The binder covers a largely helical patch on a bacterial RidA family protein, where exposed nonpolar side chains lie among glutamines and charged residues. It is a nanobody that meets this surface with its three variable loops (CDR1 to CDR3) and part of its framework.

Target: MERTYLEPEGLAAPPEPYAHAIRCGDTVYIAGQVAFDEHNNVVGIGDPRKQAERVWHNIRLAVEAAGGKLADVIKITVFLADIRHAPDEIAVRQQLFEPGRCPICTQVQVANLGLPELLMEVDAIAVLK

Starting nanobody: QVQLQESGGGLEQPGGSLRLSCATSGVIFELVGQGWYRQAPGKQRELVATFISEDFNNYADFVEGRFTISRDNAKNTVYLQMNGLRPEDTAVYYCHAIVRRRGGWVFDHYWGQGTQVTVSS

Backbone model:
Amino acid sequence: MERTYLEPEGLAAPPEPYAHAIRCGDTVYIAGQVAFDEHNNVVGIGDPRKQAERVWHNIRLAVEAAGGKLADVIKITVFLADIRHAPDEIAVRQQLFEPGRCPICTQVQVANLGLPELLMEVDAIAVLK
Amino acid sequence: QVQLQESGGGLEQPGGSLRLSCATSGVIFELVGQGWYRQAPGKQRELVATFISEDFNNYADFVEGRFTISRDNAKNTVYLQMNGLRPEDTAVYYCHAIVRRRGGWVFDHYWGQGTQVTVSS
């Protein structure tokens, strides 16, 4: 099975050795996205709603680079610095998916994320049509 | 009580324009999201557009750049500017609001009464 390693426009090159997304057939594996802008600067410091908005913006860029759309995301894992930020991620996610067509979700609090200013990270799996 | 006041529908010619508006009032804790859905006769209600932030909005594929969602934050009013109207856009358009309950992880969804948009063939 051929693997396509994707470099989404609008996402800065990964600051560490990983790929933003890999497409295998119709399945797209999306690395955990955080609230980085196109220069790997953290946006929305101290603001979990703004970070959730940027995280989902970045997931959209990744899935579109694979030829998909946000609606093709079928599974996510949400890693939170503080479980009390869960409503902010949920508030954004509710606006992106039609009722009854939301992705499978696991949402947990972790001890730390990769940088202290990051409040959440979301990885995703999409299945293209 | 949460109330949605829609306006702006009507009859238009192909290629014409309409601007829908929806004011949300009665929110006690937090108005989380506002947007537009539509429903043609015999079809399921479908998303048209959602306003998330000034820099991040969601549009259905059929919009094809013809519609623009915007919000006046001071008035909790969302607008849908509909340009390049086609007969296929004929539907009842519903305002949608998502409201977070006080202290909660519970989100309530509210719908307007609907405003008819008709585009002649």

Residues are numbered sequentially along each chain, not by an antibody scheme. All structures, and all gains or losses in binding, are computed rather than measured. Each candidate carries two replacements in the parent, the best nanobody so far.

## Candidate 1

Valine 32 to threonine in CDR1 is paired with valine 106 to threonine in CDR3. Val32 rests on target Ala91 and makes a backbone hydrogen bond with Gln95; Val106 has no lasting contact.

With both threonines, predicted binding appears enhanced, and this candidate becomes the parent. Thr32, similar in shape to valine, keeps both interactions, and Thr106 stays free. Binder His109 loses its hydrogen bond to target Gln94, so the contacts do not explain the gain.

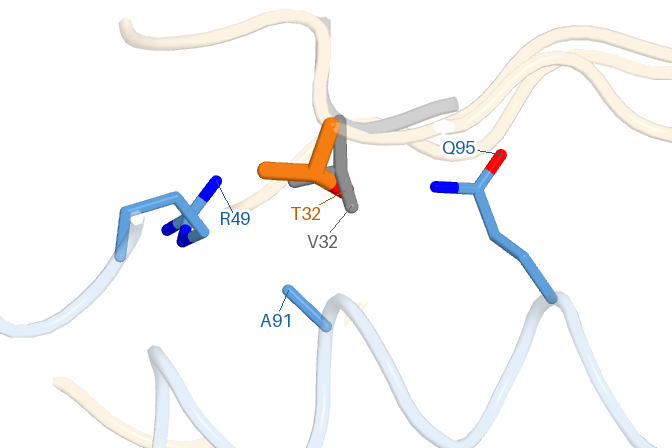
Valine 32 to threonine beside target Arg49, Ala91 and Gln95, with the old side chain gray, the new one orange and target residues blue. Here and below, any dashes link polar atoms that lie close in one sampled model; the text follows the consensus of the predictions, so the two can differ.

## Candidate 2

The replacements are phenylalanine 51 to arginine in CDR2 and phenylalanine 107 to isoleucine in CDR3. Phe51 grazes target Gln95, while Phe107 lies against Pro87, Ile90, Ala91 and Gln94.

Relative to the parent, the pair greatly weakens the modelled association. Arg51 still only grazes Gln95, and Ile107 reaches just Pro87 and Ala91, suggesting that it cannot span the ring's footprint. Binder Glu30 also trades its salt bridge with target Arg49 for an unfavorable approach to Asp88.

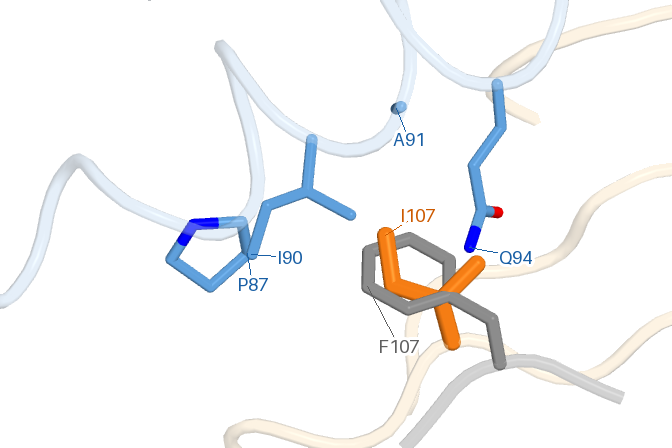
Phenylalanine 107 to isoleucine, with target Pro87, Ile90, Ala91 and Gln94.

## Candidate 3

Glutamate 30 to asparagine in CDR1 accompanies serine 53 to threonine in CDR2. Glu30 forms a salt bridge with target Arg49, and Ser53 brushes target Glu53.

The pair produces tighter predicted binding and is carried forward. Asn30 has no stable contact, but Thr53, with its extra methyl group, settles against target Glu53. Binder Arg100 leaves the like-charged Arg49 and pairs with target Asp88. The backbone hydrogen bond of binder Thr32 moves from Gln95 to Arg49, and Phe51 gains one with Gln95. Together these shifts may outweigh the lost bridge.

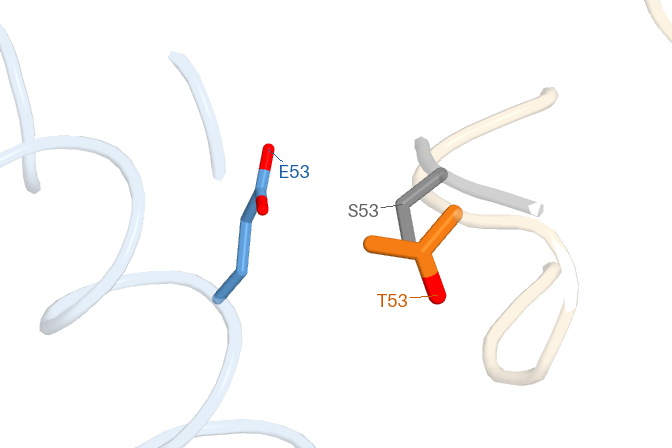
Serine 53 to threonine beside target Glu53.

## Candidate 4

Threonine 32 to lysine is combined with glycine 104 to glutamine in CDR3. Thr32 contacts target Arg49 and Ala91, while Gly104 skims Pro87.

In their presence, computed binding appears sharply diminished, and the parent stands. Lys32 keeps the backbone bond to Arg49 but leaves Ala91, Gln104 adds no firm contact, and binder Arg100 loses its bridge to Asp88. A long, positive side chain may be unwelcome so near Arg49.

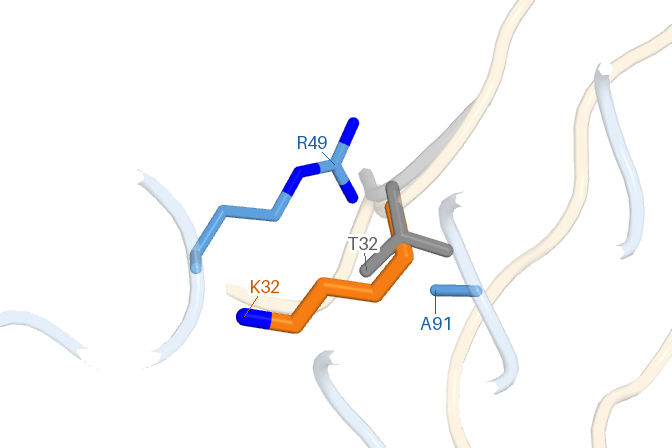
Threonine 32 to lysine, with target Arg49 and Ala91.

## Candidate 5

The replacements are glycine 33 to glutamine in CDR1 and isoleucine 52 to leucine in CDR2. Gly33 lightly touches target Gln95; Ile52 nestles against Glu53, Gln95 and Leu96.

The predicted association is much weaker than the parent's, and no reliable bound structure emerges. Glutamine may find no room where glycine sat, or leucine's different branching may spoil the fit.

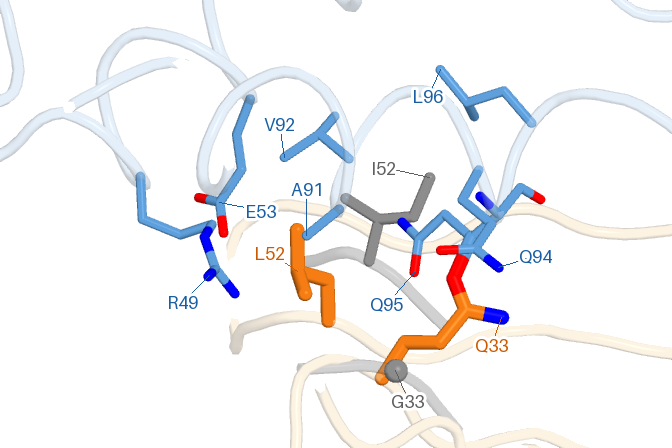
Isoleucine 52 to leucine and glycine 33 to glutamine, with target residues including Glu53, Gln95 and Leu96.

## Candidate 6

Phenylalanine 56 to aspartate in CDR2 joins phenylalanine 107 to tyrosine. Phe56 sits among target Trp56, His57, Arg60, Leu70 and Leu96, and Phe107 covers the patch around Ile90.

The pair gives far looser computed binding, with no dependable placement on the target. Aspartate probably cannot replace a ring in such nonpolar surroundings, although tyrosine's hydroxyl could also interfere.

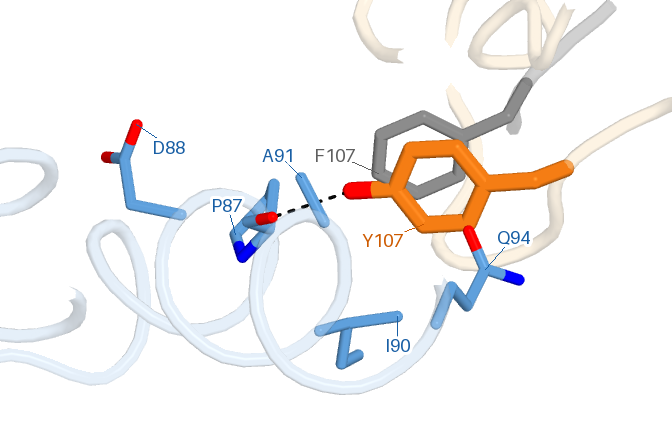
Phenylalanine 107 to tyrosine, with target Pro87, Asp88, Ile90, Ala91 and Gln94.

## Candidate 7

Phenylalanine 51 to leucine comes with aspartate 55 to alanine, both in CDR2. Phe51 makes a backbone hydrogen bond with target Gln95, and Asp55 just reaches target His57 and Arg60.

With these replacements, predicted binding appears diminished. Leu51 keeps the bond and Ala55 still brushes Arg60, while hydrogen bonds elsewhere are both gained and lost. The cause is unclear, though the ring may support the loop, or the aspartate may attract Arg60.

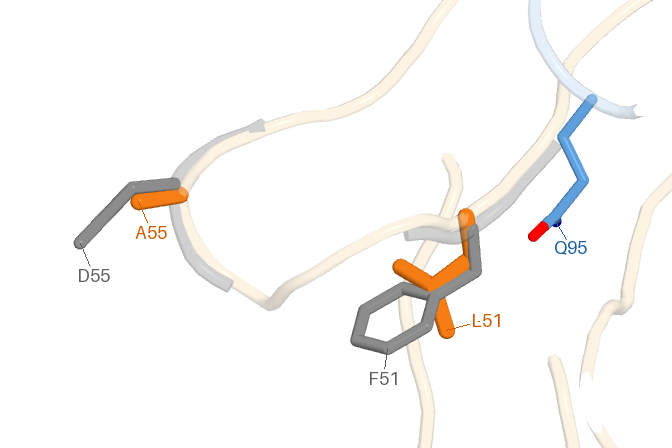
Phenylalanine 51 to leucine and aspartate 55 to alanine, with target Gln95.

## Candidate 8

Glycine 33 to glutamine is now paired with phenylalanine 107 to methionine. Gly33 borders target Gln95, and Phe107 spans Pro87, Ile90, Ala91 and Gln94.

Relative to the parent, the modelled association weakens greatly, leaving no trustworthy complex. Gln33 is again a suspect, but flexible methionine may also be a poor substitute for a flat ring.

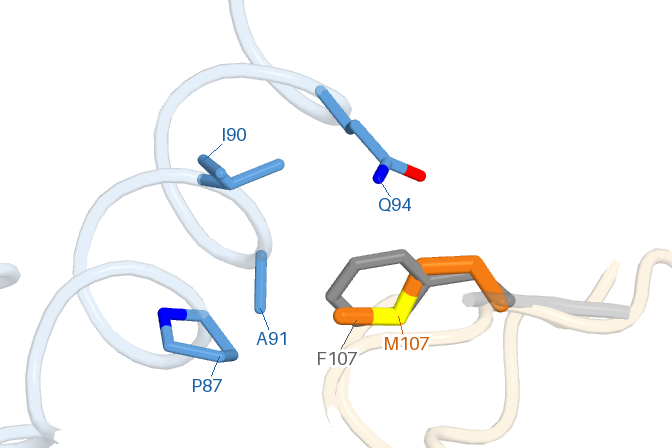
Phenylalanine 107 to methionine, laid onto the parent's pose, with target Pro87, Ile90, Ala91 and Gln94.

## Candidate 9

The replacements are asparagine 57 to tyrosine in CDR2 and isoleucine 98 to tyrosine in CDR3. Asn57 has a backbone hydrogen bond with target Arg60, while Ile98 skims Gln94 and Gln95.

The two tyrosines produce much looser predicted binding, and the nanobody's position becomes uncertain. One ring or both may be too bulky for the available space.

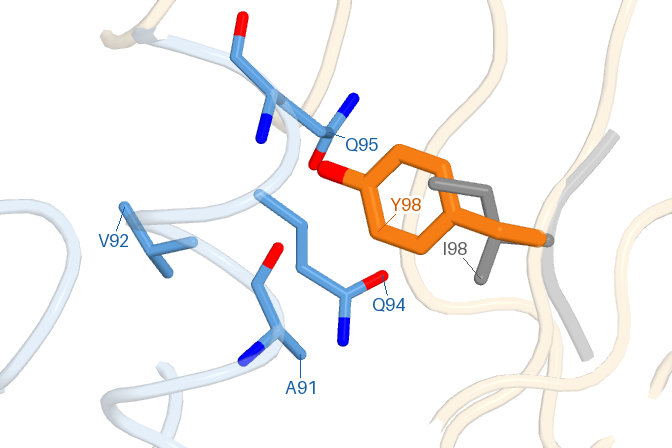
Isoleucine 98 to tyrosine, laid onto the parent's pose, with target Ala91, Val92, Gln94 and Gln95.

## Candidate 10

Asparagine 57 to histidine accompanies glycine 103 to aspartate in CDR3. Asn57 has its backbone bond with target Arg60, and Gly103 makes no persistent contact.

In their presence, computed binding appears enhanced, making this the new parent. Binder His57 preserves the bond, Asp103 remains free, and binder Trp105 loses contact with target Ala86. No new interaction accounts for the improvement.

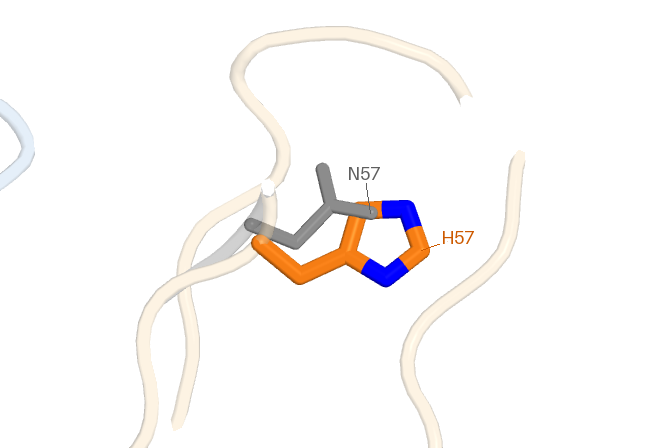
Asparagine 57 to histidine, with no target residue close enough to be drawn.

## Candidate 11

Phenylalanine 56 to leucine is combined with arginine 100 to asparagine in CDR3. Phe56 occupies the site around target Trp56, while Arg100 lies on Pro87 and pairs with Asp88.

The modelled association is far weaker than the parent's. Leu56 retains only Trp56 and Leu96, Asn100 has no lasting contact, and binder Thr32 and Phe51 lose their backbone bonds. Both new side chains seem too short, and asparagine also lacks the charge.

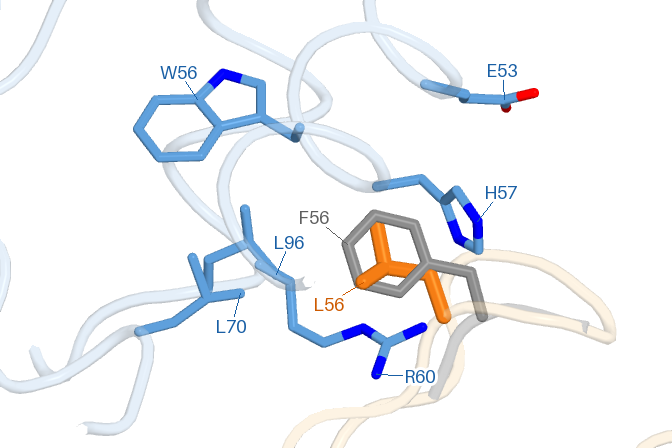
Phenylalanine 56 to leucine, with target Glu53, Trp56, His57, Arg60, Leu70 and Leu96.

## Candidate 12

The replacements are aspartate 55 to serine and phenylalanine 56 to arginine. Asp55 grazes target His57, and Phe56 contacts the cluster that includes Trp56 and Arg60.

They give far looser predicted binding and no credible bound structure. Arginine would bring positive charge into a largely nonpolar site beside Arg60, a plausible cause, although serine's share is unknown.

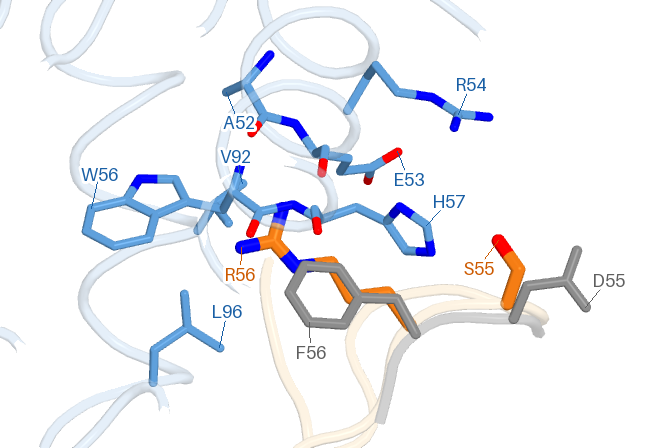
Phenylalanine 56 to arginine and aspartate 55 to serine, laid onto the parent's pose, with target residues including Glu53, Trp56, His57 and Leu96.

## Candidate 13

Isoleucine 28 to aspartate joins asparagine 30 to glutamate in CDR1. Neither old residue holds a contact with the target.

With both acids, computed binding appears essentially unaffected, and the parent is kept. Neither engages the target, and Glu30 does not recover its bridge to Arg49. This stretch of the loop probably faces solvent.

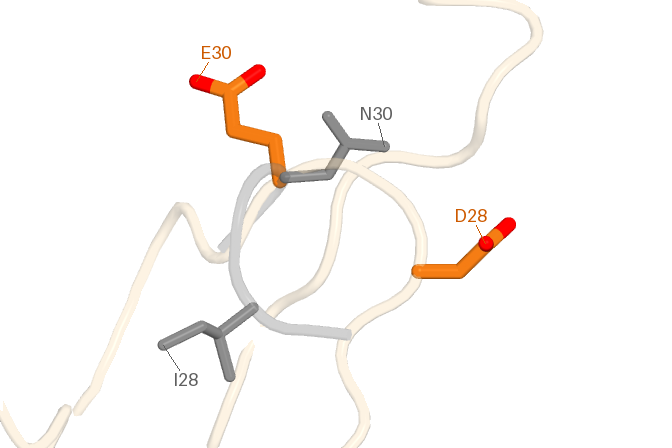
Asparagine 30 to glutamate and isoleucine 28 to aspartate, with no target residue near enough to be drawn.

## Candidate 14

Glycine 33 to glutamate comes with phenylalanine 51 to isoleucine. Gly33 lies just within reach of target Gln95, with which Phe51 makes a backbone bond.

Relative to the parent, the predicted association weakens greatly, and the complex cannot be modelled with confidence. Crowding at position 33 and loss of support from the ring at 51 would each fit the earlier results.

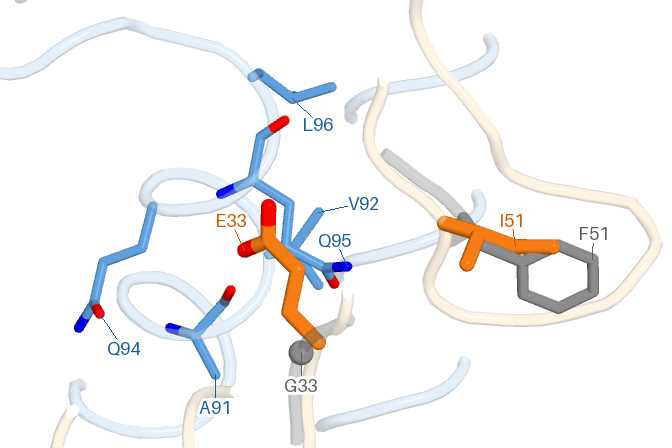
Glycine 33 to glutamate and phenylalanine 51 to isoleucine, laid onto the parent's pose, with target Ala91, Val92, Gln94, Gln95 and Leu96.

## Candidate 15

The replacements are phenylalanine 56 to glutamate and arginine 100 to lysine. Phe56 sits in the site around target Trp56, and Arg100 engages Pro87 and Asp88.

The pair produces much looser computed binding. Glu56 forms a hydrogen bond with target His57 and a salt bridge with Arg60, but abandons Trp56, Leu70 and Leu96. Lys100 only brushes Pro87 and Asp88. Polar bonds apparently do not repay the lost packing, and charge alone may not reproduce arginine's reach.

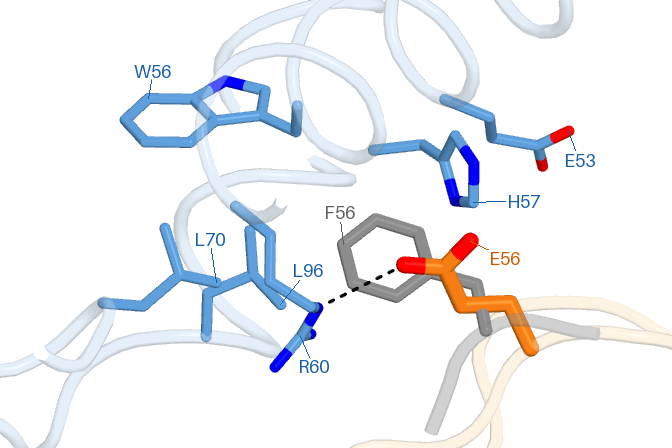
Phenylalanine 56 to glutamate, with target Glu53, Trp56, His57, Arg60, Leu70 and Leu96.

## Candidate 16

Arginine 100 to serine accompanies histidine 109 to asparagine in CDR3. Arg100 contacts target Pro87 and Asp88, and His109 hydrogen-bonds to Gln94 in this parent.

In their presence, predicted binding appears sharply diminished. Ser100 merely grazes Arg49, Asn109 holds no contact, and binder Thr32 and Phe51 lose their backbone bonds. The same bonds vanished alongside Asn100, suggesting that arginine helps seat the whole nanobody.

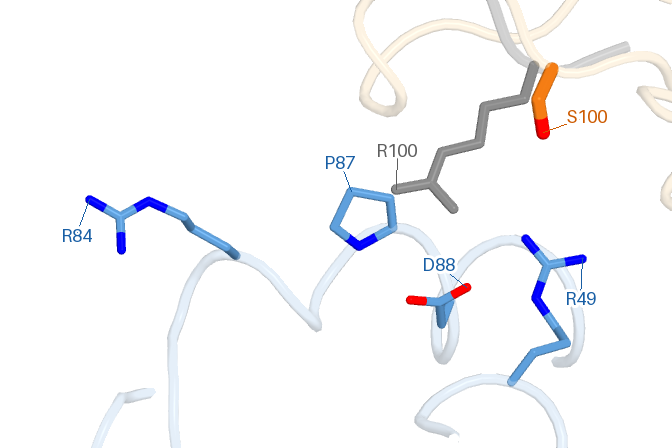
Arginine 100 to serine, with target Arg49, Arg84, Pro87 and Asp88.

## What the target asks of a binder

Candidate 10 is the best overall, with a confidently modelled interface and predicted binding far better than at the start. It carries Asn30, Thr32, Thr53, His57, Asp103 and Thr106.

Final nanobody: QVQLQESGGGLEQPGGSLRLSCATSGVIFNLTGQGWYRQAPGKQRELVATFITEDFHNYADFVEGRFTISRDNAKNTVYLQMNGLRPEDTAVYYCHAIVRRRDGWTFDHYWGQGTQVTVSS

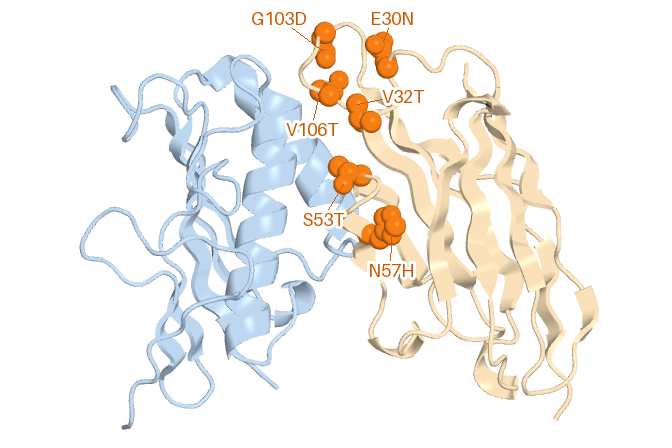
The final complex, with the target pale blue, the binder pale orange and side chains that differ from the start as orange spheres.

Because replacements always came in pairs, each individual preference is an inference. The predictions favor two phenylalanines in the binder: Phe56 among target Trp56, His57, Arg60, Leu70 and Leu96, and Phe107 across Pro87, Ile90, Ala91 and Gln94. They also favor Arg100, which both covers target Pro87 and pairs with Asp88.

Around these anchors, the favored binder has compact threonines at 32 and 53, Ile52 against target Gln95 and Leu96, and His109 bonded to Gln94. Gly33 and Phe51 are best retained despite their sparse contacts. Binder positions 28 and 30 appear tolerant, and 103 and 106 accept polar residues.

The predictions argue against charged or smaller side chains at 56, substitutes for Phe107 or Arg100, and added bulk at 32, 33 or 98. Above all, they discourage giving up broad aromatic packing for a new salt bridge.